# Swaps in a minibinder against a bacterial N-acetyltransferase

The target is a bacterial N-acetyltransferase, or possibly one domain of it: MGVEIRPAVNSDIPELARMVGEMAAYHESIDERVRFDWKEIRAASRWLKLVLERDHHAVWVADHGEGILVGYLWVHLRRLREGYQPPIVGYISHAVLEEHWRGKGLMRQMLDAAYDWFRAKGVDVVTLGVNHRNWGGSAAWYRLGFQDWSHERRLELKPKP

The starting design is an 86-residue minibinder: SDLDLDAIAAQARDVARKYDDGGFEEIESIEEVPPAGEDVEFTVTVAATFRYRDDDGRIERATVRGNNADEDMLVDSLAIAYLKAR

Co-folded model of the target and the binder:
Amino acid sequence: MGVEIRPAVNSDIPELARMVGEMAAYHESIDERVRFDWKEIRAASRWLKLVLERDHHAVWVADHGEGILVGYLWVHLRRLREGYQPPIVGYISHAVLEEHWRGKGLMRQMLDAAYDWFRAKGVDVVTLGVNHRNWGGSAAWYRLGFQDWSHERRLELKPKP
Amino acid sequence: SDLDLDAIAAQARDVARKYDDGGFEEIESIEEVPPAGEDVEFTVTVAATFRYRDDDGRIERATVRGNNADEDMLVDSLAIAYLKAR
Repeated sequence: MGVEIRPAVNSDIPELARMVGEMAAYHESIDERVRFDWKEIRAASRWLKLVLERDHHAVWVADHGEGILVGYLWVHLRRLREGYQPPIVGYISHAVLEEHWRGKGLMRQMLDAAYDWFRAKGVDVVTLGVNHRNWGGSAAWYRLGFQDWSHERRLELKPKP
Repeated sequence: SDLDLDAIAAQARDVARKYDDGGFEEIESIEEVPPAGEDVEFTVTVAATFRYRDDDGRIERATVRGNNADEDMLVDSLAIAYLKAR
């Protein structure tokens, strides 16, 4: 049996919560400036339950069989400030595949499902952010057709003398 | 912005009460704030302070942010951020 791409259901929440934790740990490992609040990560079961029930959010899973997940994609809508066009865009919040499952077209299959969902909502622009040090992720998104859109700049202020 | 912050807070209370296992008590404040974080230059940021009772019975507060220019989507953003923080 191959991997099935399908919408997430509530019984997926334990596996999703595990993968949220693995994603957070990975991002901390590639950039020492990234530190998650691990209380938030351990509480993923609670906020995922809300996420799965909201009309402006959607989650797909890559199911290797019997609910054993090897990846997921969490997207939502975002309304821009008055005056910006288009007024509503899609946003990819999390896109996760376990390493041995990469390069097999699974992320593209989940994205195709998300693109259909966005189109049904009348949305035709999709955005995301990638950590500047996540070169593999940036390269993958580029191959998936994403272009640079905006760049966030960061400055840590020192205490005032 | 033209956001109805009182309406947003009312809806966010209902969501927090439904999804927080009895710890949520009140949203004490809600205000539009300068945006911060990724991709927020194109959206609106709202900060809300949630009062809740933690697992030890202590009263705690969490100030969280939602980033969206739509009232319904902002309710979702604030409630998710609260459930992450509490």

The site spans helical target residues from K39 to E53, the nearby R54, H56 and H57, and a strand running into a loop, which carries L77, R78, R79, L80, R81, E82 and Y84. The target's W74 and E152 also belong to it.

Every structure here, and every gain, loss or tie, is computed rather than measured. Each mutant makes a single swap in the best design so far and is compared with that design.

## 1. K84L

Problem: How does K84L, in the binder's second helix, fare?

Solution: It ranks far worse. K84 lies against the target's W47 and E40 and forms a salt bridge with E40, whereas the mutant has no reliable pose. Leucine could cover an aromatic ring but cannot pair with a carboxylate, so the missing charge is a likely cause.

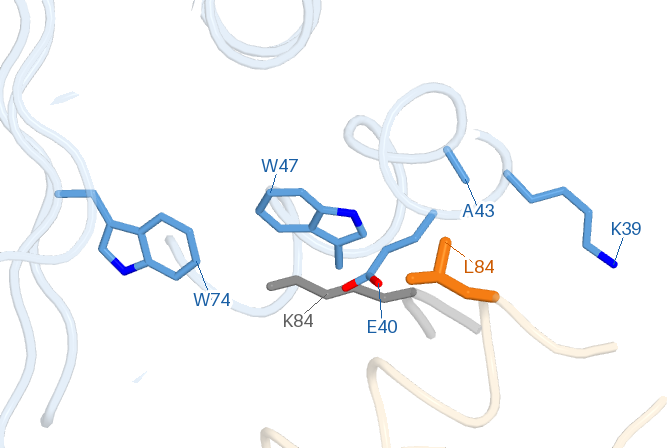
K84L near the target's E40 and W47, with the old side chain gray, the new one orange and target residues blue. In every panel, a dashed line is a polar contact in that particular model; only those that persist from model to model count as bonds in the text.

## 2. N68D

Problem: What follows from N68D, which puts an acid in a binder loop?

Solution: The mutant scores below the starting design. N68 hydrogen-bonds to the target backbone at L77 and R79 and rests against R78. Aspartate bonds only to R79 and shifts its packing there. Asparagine's amide can donate hydrogen bonds while a carboxylate cannot, which may explain the lost link to L77.

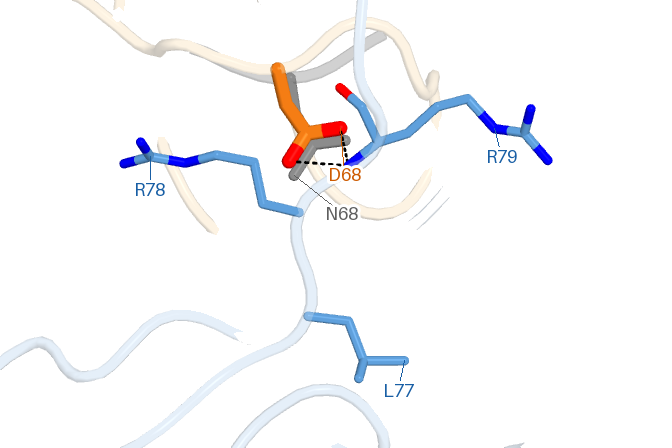
N68D beside the target's L77, R78 and R79.

## 3. D39Y

Problem: What does D39Y, an aromatic swap in a binder loop, do?

Solution: It is predicted to be neutral and is not kept. D39 only grazes the target's R78, Y91 and S150, and tyrosine finds no lasting partner. The binder's E38 loses its backbone bond to the target's E152, and its M73 leaves the target's I88, apparently at little cost.

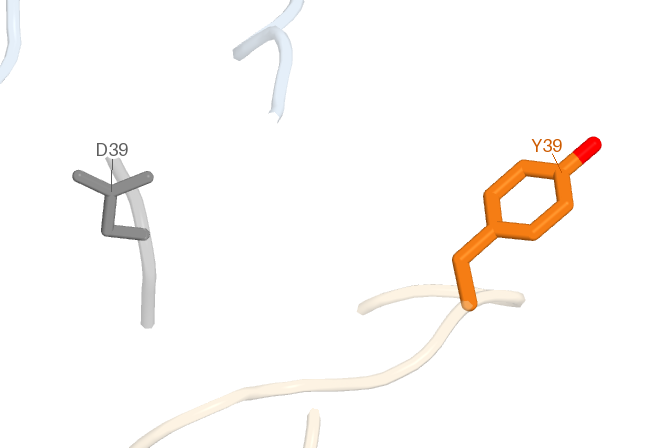
D39Y, with the old binder laid onto the new pose and no target residue near enough to draw.

## 4. M73D

Problem: How does the binder's second helix respond to M73D?

Solution: The calculation strongly disfavors it. M73 nestles among the target's H56, L77, R78 and I88, but with aspartate no convincing complex emerges. A short, charged side chain probably cannot fill this partly hydrophobic patch, and shedding its bound water would be costly.

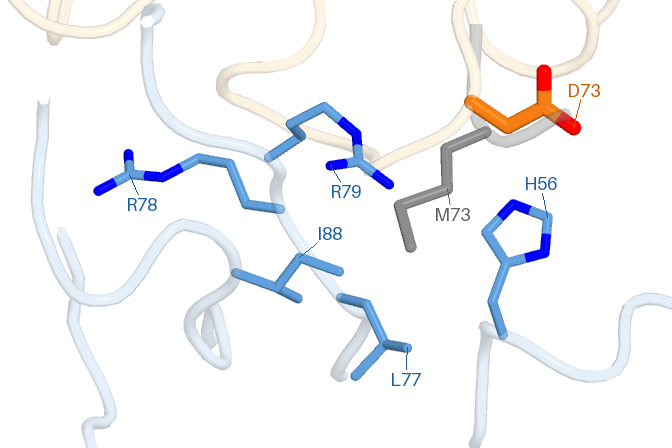
M73D among the target's H56, L77, R78 and I88.

## 5. D76S

Problem: Where does D76S, also in the binder's second helix, rank?

Solution: It ranks far below the best design so far. D76 sits against the target's R54 and forms a salt bridge with it, while the serine mutant cannot be placed with confidence. Serine is polar but shorter and uncharged, which suggests that the charge pair helps anchor this helix.

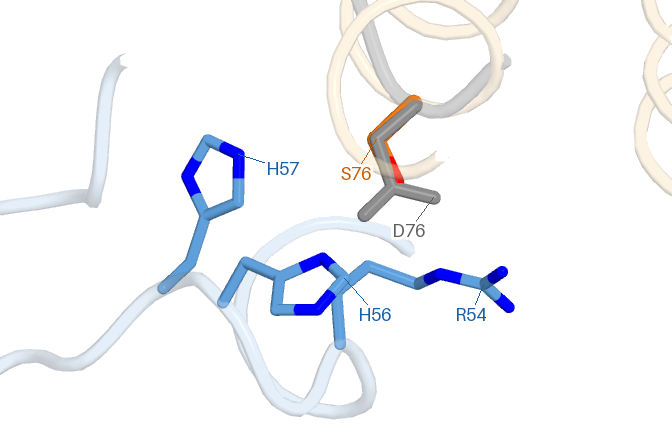
D76S, laid onto the earlier design's pose, near the target's R54, H56 and H57.

## 6. K18R

Problem: What is the effect of K18R in the binder's first helix?

Solution: It scores about level and is not adopted. K18 merely brushes the target's E53, and arginine makes no persistent contact. Both are positive, and this position seems too peripheral for their different shapes to matter.

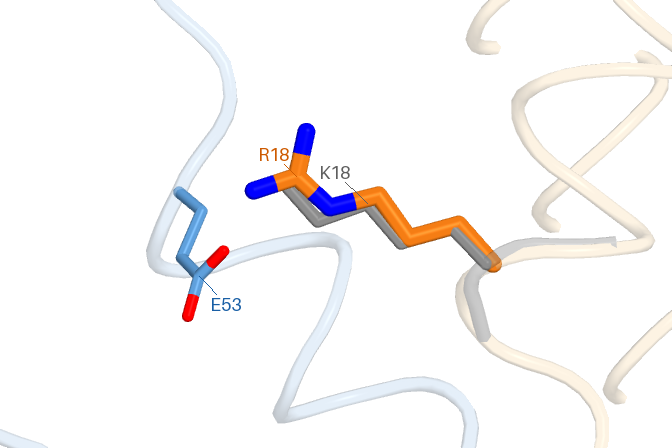
K18R near the target's E53.

## 7. T43W

Problem: How does T43W, which enlarges a binder loop residue, turn out?

Solution: It is predicted to be highly deleterious. T43 lies against the target's R78, and its backbone hydrogen-bonds to R81. The tryptophan mutant yields no trustworthy pose. Where the loop runs this close to the target, a large ring may find no room, and it also lacks threonine's hydroxyl.

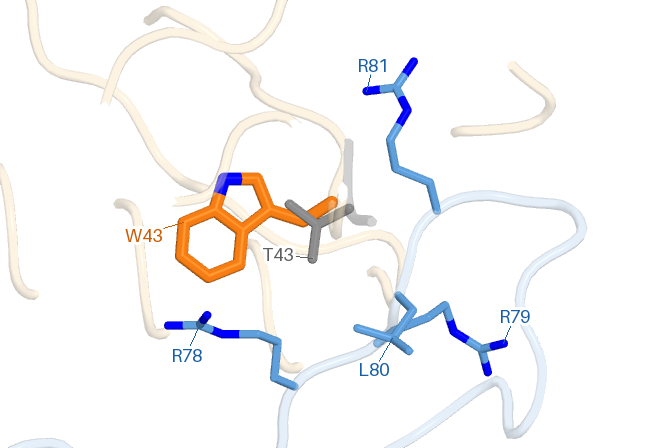
T43W alongside the target's R78, R79, L80 and R81.

## 8. K84N

Problem: What happens with K84N, a neutral polar swap in the binder's second helix?

Solution: The mutant scores far below the best design so far. Asparagine touches and hydrogen-bonds to the target's W47, but the salt bridge to E40 is gone. Along the binder's helix, D76 and I80 gain contacts while M73 and L83 lose some. Together with K84L, this suggests that neither a hydrophobic nor a neutral polar group replaces lysine's long, charged side chain.

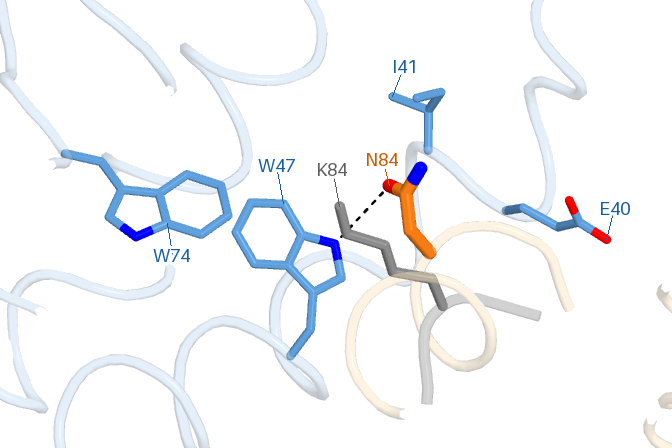
K84N near the target's E40, I41, W47 and W74.

## 9. V15I

Problem: How does V15I, which adds a carbon in the binder's first helix, compare?

Solution: It ranks worse. Valine and isoleucine both rest on the target's L50, so the local contact does not explain the result. Farther away, the binder's loop from E38 to T43 rearranges, and F42 loses its backbone bond with the target's R81 and its packing on Y84. The extra bulk may shift how the binder sits.

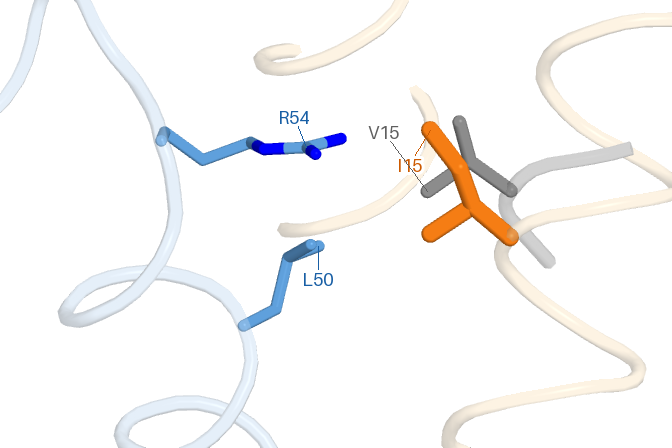
V15I near the target's L50 and R54.

## 10. A79K

Problem: What comes of A79K in the binder's second helix?

Solution: This swap is heavily disfavored. The binder's A79 only skims the target's L50, yet the lysine mutant has no dependable pose. A light contact need not mean spare room: a long, positive side chain could crowd L50 or be repelled by the target's nearby R54.

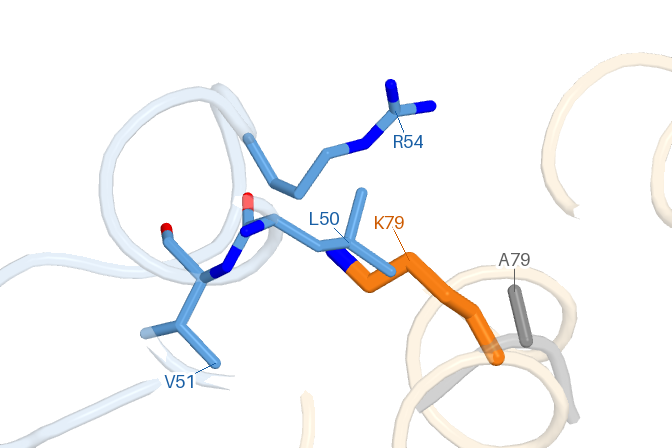
A79K, laid onto the earlier design's pose, near the target's L50, V51 and R54.

## 11. A69G

Problem: What does A69G, which removes a methyl group from a binder loop, do?

Solution: The ranking is essentially unchanged, and alanine stays. Glycine gives up the packing against the target's R79 but keeps the backbone-to-backbone hydrogen bond with it. The main chain appears to do the useful work here.

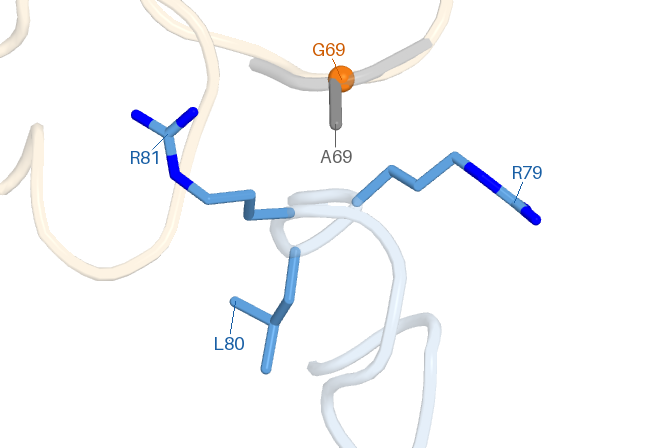
A69G beside the target's R79, L80 and R81.

## 12. V40D

Problem: How does V40D, which adds a negative charge to a binder loop, fare?

Solution: It ranks better and becomes the best design so far. V40 has no stable contact, whereas aspartate forms a salt bridge with the target's R78. The binder's T43 also gains a hydrogen bond to the target backbone at R79. These gains seem to outweigh the contacts lost with the target's E152, W149 and I88.

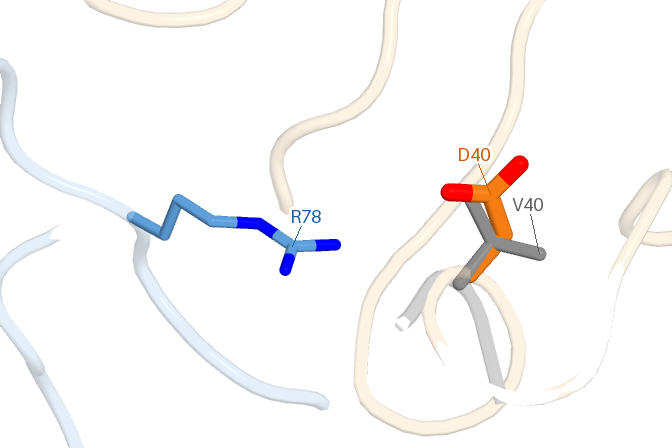
V40D near the target's R78.

## 13. N68Q

Problem: With D40 in the binder, what is the effect of the loop swap N68Q?

Solution: The mutant ranks far worse. Glutamine keeps the bond to the target's R79 backbone but loses asparagine's bond to L77 and its packing on R78. The binder's T43 loses its own bond to R79 too. The amide is still present, so the extra methylene probably puts it out of position.

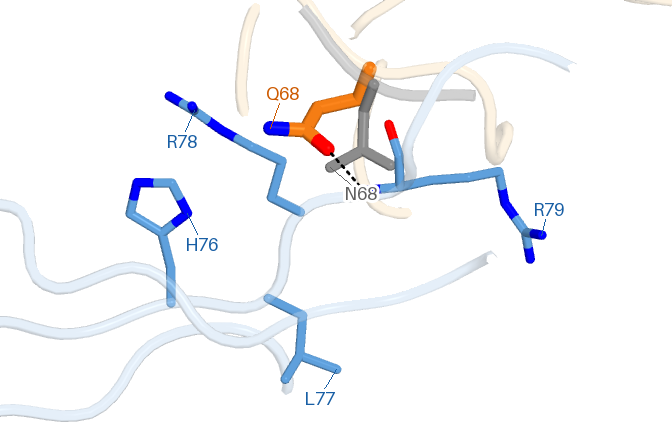
N68Q beside the target's H76, L77, R78 and R79.

## 14. N68D

Problem: How does N68D compare now that the binder carries D40?

Solution: It is again predicted to be deleterious. Aspartate bonds to and lies against the target's R79, giving up L77 and R78. The binder's T43 loses its bond to R79, and its D39 comes close to the target's like-charged E152. Taken with N68Q, this suggests that the position needs both asparagine's length and its amide.

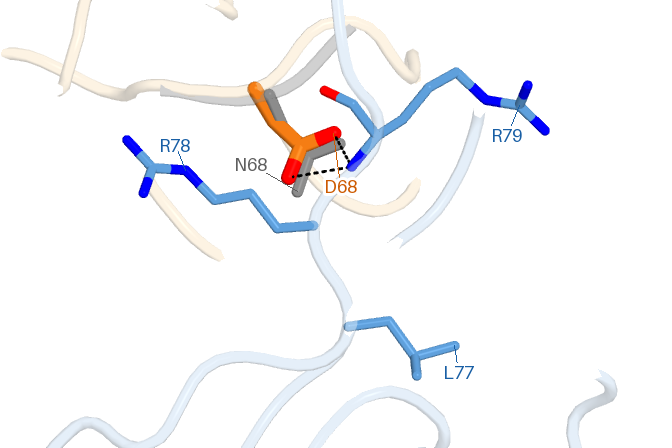
N68D in the D40 design, beside the target's L77, R78 and R79.

## 15. F42N

Problem: What follows from F42N, which trades a ring for an amide in a binder loop?

Solution: The calculation favors it, and it is carried forward with V40D. Like phenylalanine, asparagine makes a backbone-to-backbone bond with the target's R81 and touches Y84. The binder's T43 now also rests on the target's L80. The smaller side chain may let the loop settle closer, though so small a change in contacts leaves the reason uncertain.

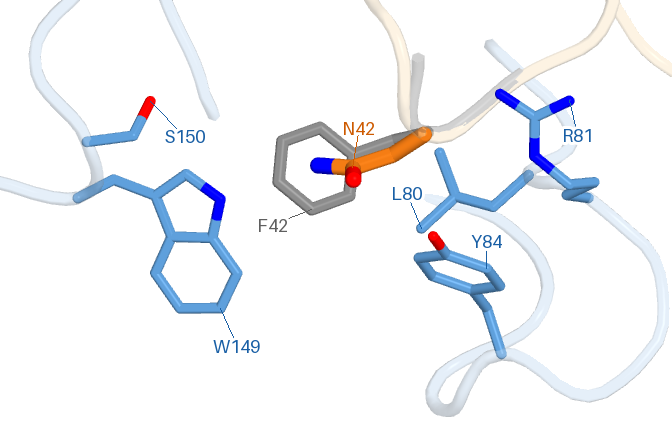
F42N among the target's L80, R81, Y84, W149 and S150.

## 16. D40P

Problem: Where does D40P, in that same binder loop, rank?

Solution: It scores far below the best design so far. Proline still touches the target's R78 but cannot form the salt bridge. The binder's E41 and T43 lose hydrogen bonds to the target's R81 and R79, respectively, and a new salt bridge from the binder's D70 to R79 does not compensate. Besides lacking charge, proline may distort the loop.

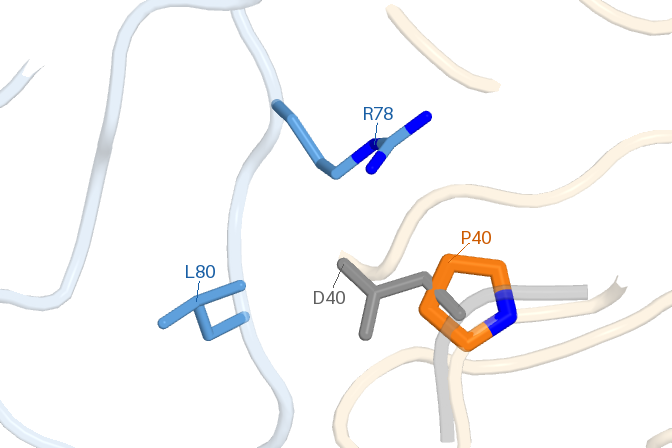
D40P near the target's R78 and L80.

## 17. N67M

Problem: What does N67M, in the binder's third strand, do?

Solution: It is predicted to be strongly deleterious. N67 hardly reaches the target's R78 and methionine makes no lasting contact, so local contacts offer little explanation. The binder's D70 gains a salt bridge with the target's R79, but its T43, K84 and A85 lose their links to the target's L80, E40 and K39, respectively. The effect may be indirect, through the binder's shape or placement.

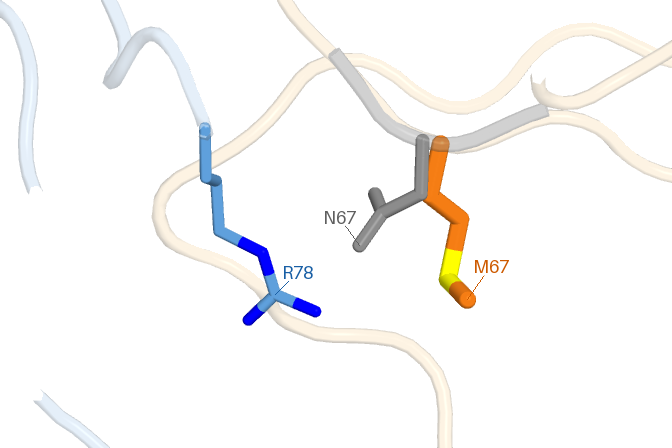
N67M near the target's R78.

## 18. T43V

Problem: How does T43V, which turns a hydroxyl into a methyl in a binder loop, fare?

Solution: It ranks far worse. Valine preserves the packing on the target's R78 and L80 and the backbone bond to R81, but cannot make threonine's hydrogen bond to the R79 backbone. The binder's D40 and N68 also stop packing on R78, while its M73 starts to. Since the two side chains are similar in size, the hydroxyl is the likely difference, and tryptophan lacks it too.

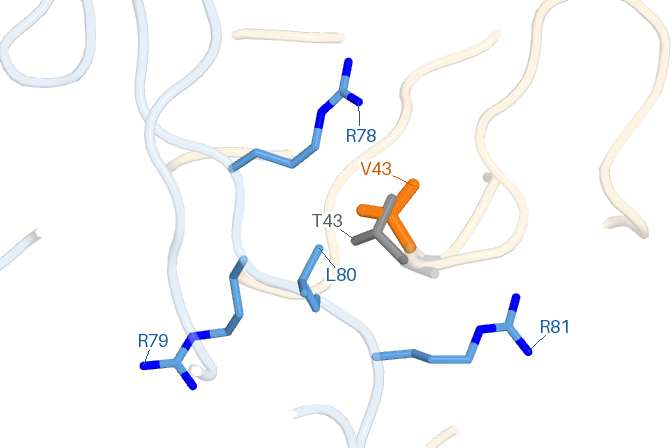
T43V alongside the target's R78, R79, L80 and R81.

## The final design

The best design overall carries V40D and F42N, ranks far better than the start and has a confidently predicted interface: SDLDLDAIAAQARDVARKYDDGGFEEIESIEEVPPAGEDDENTVTVAATFRYRDDDGRIERATVRGNNADEDMLVDSLAIAYLKAR

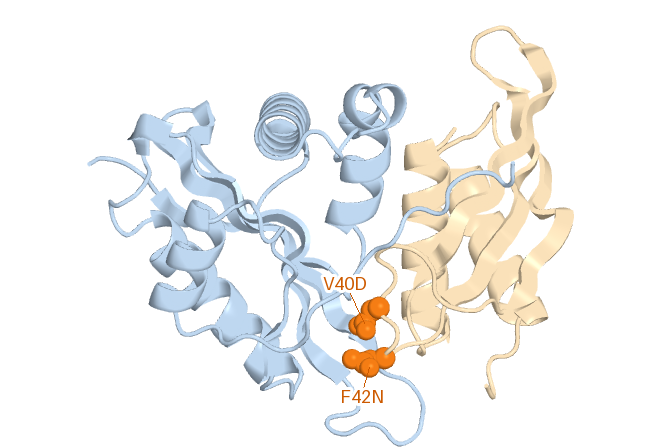
The final complex, with the target pale blue, the binder pale orange and the side chains that differ from the start as orange spheres.

## What this target wants from a binder

Along the target's L77 to R81 stretch, the predictions favor polar loop residues that meet its backbone precisely: asparagine at binder position 68 and threonine at 43, supported by main-chain bonds from 42 and 69. They also favor aspartate at 40, facing the target's R78, and asparagine over phenylalanine at 42.

On the binder's second helix, they favor an acid at 76 for the target's R54, lysine at 84 for its E40 and W47, and hydrophobic methionine at 73 against its H56 and L77. The binder's Y19, I80 and L83 pack around the target's L50 in the model, but no swap tests them.

The calculation disfavors removing those salt bridges, placing an acid at binder positions 68 or 73, and putting proline at 40. It also disfavors larger side chains at 15, 43, 67, 68 and 79, even where the original residue makes little contact. Positions 18, 39 and 69 tolerate the swaps tried, with no predicted gain.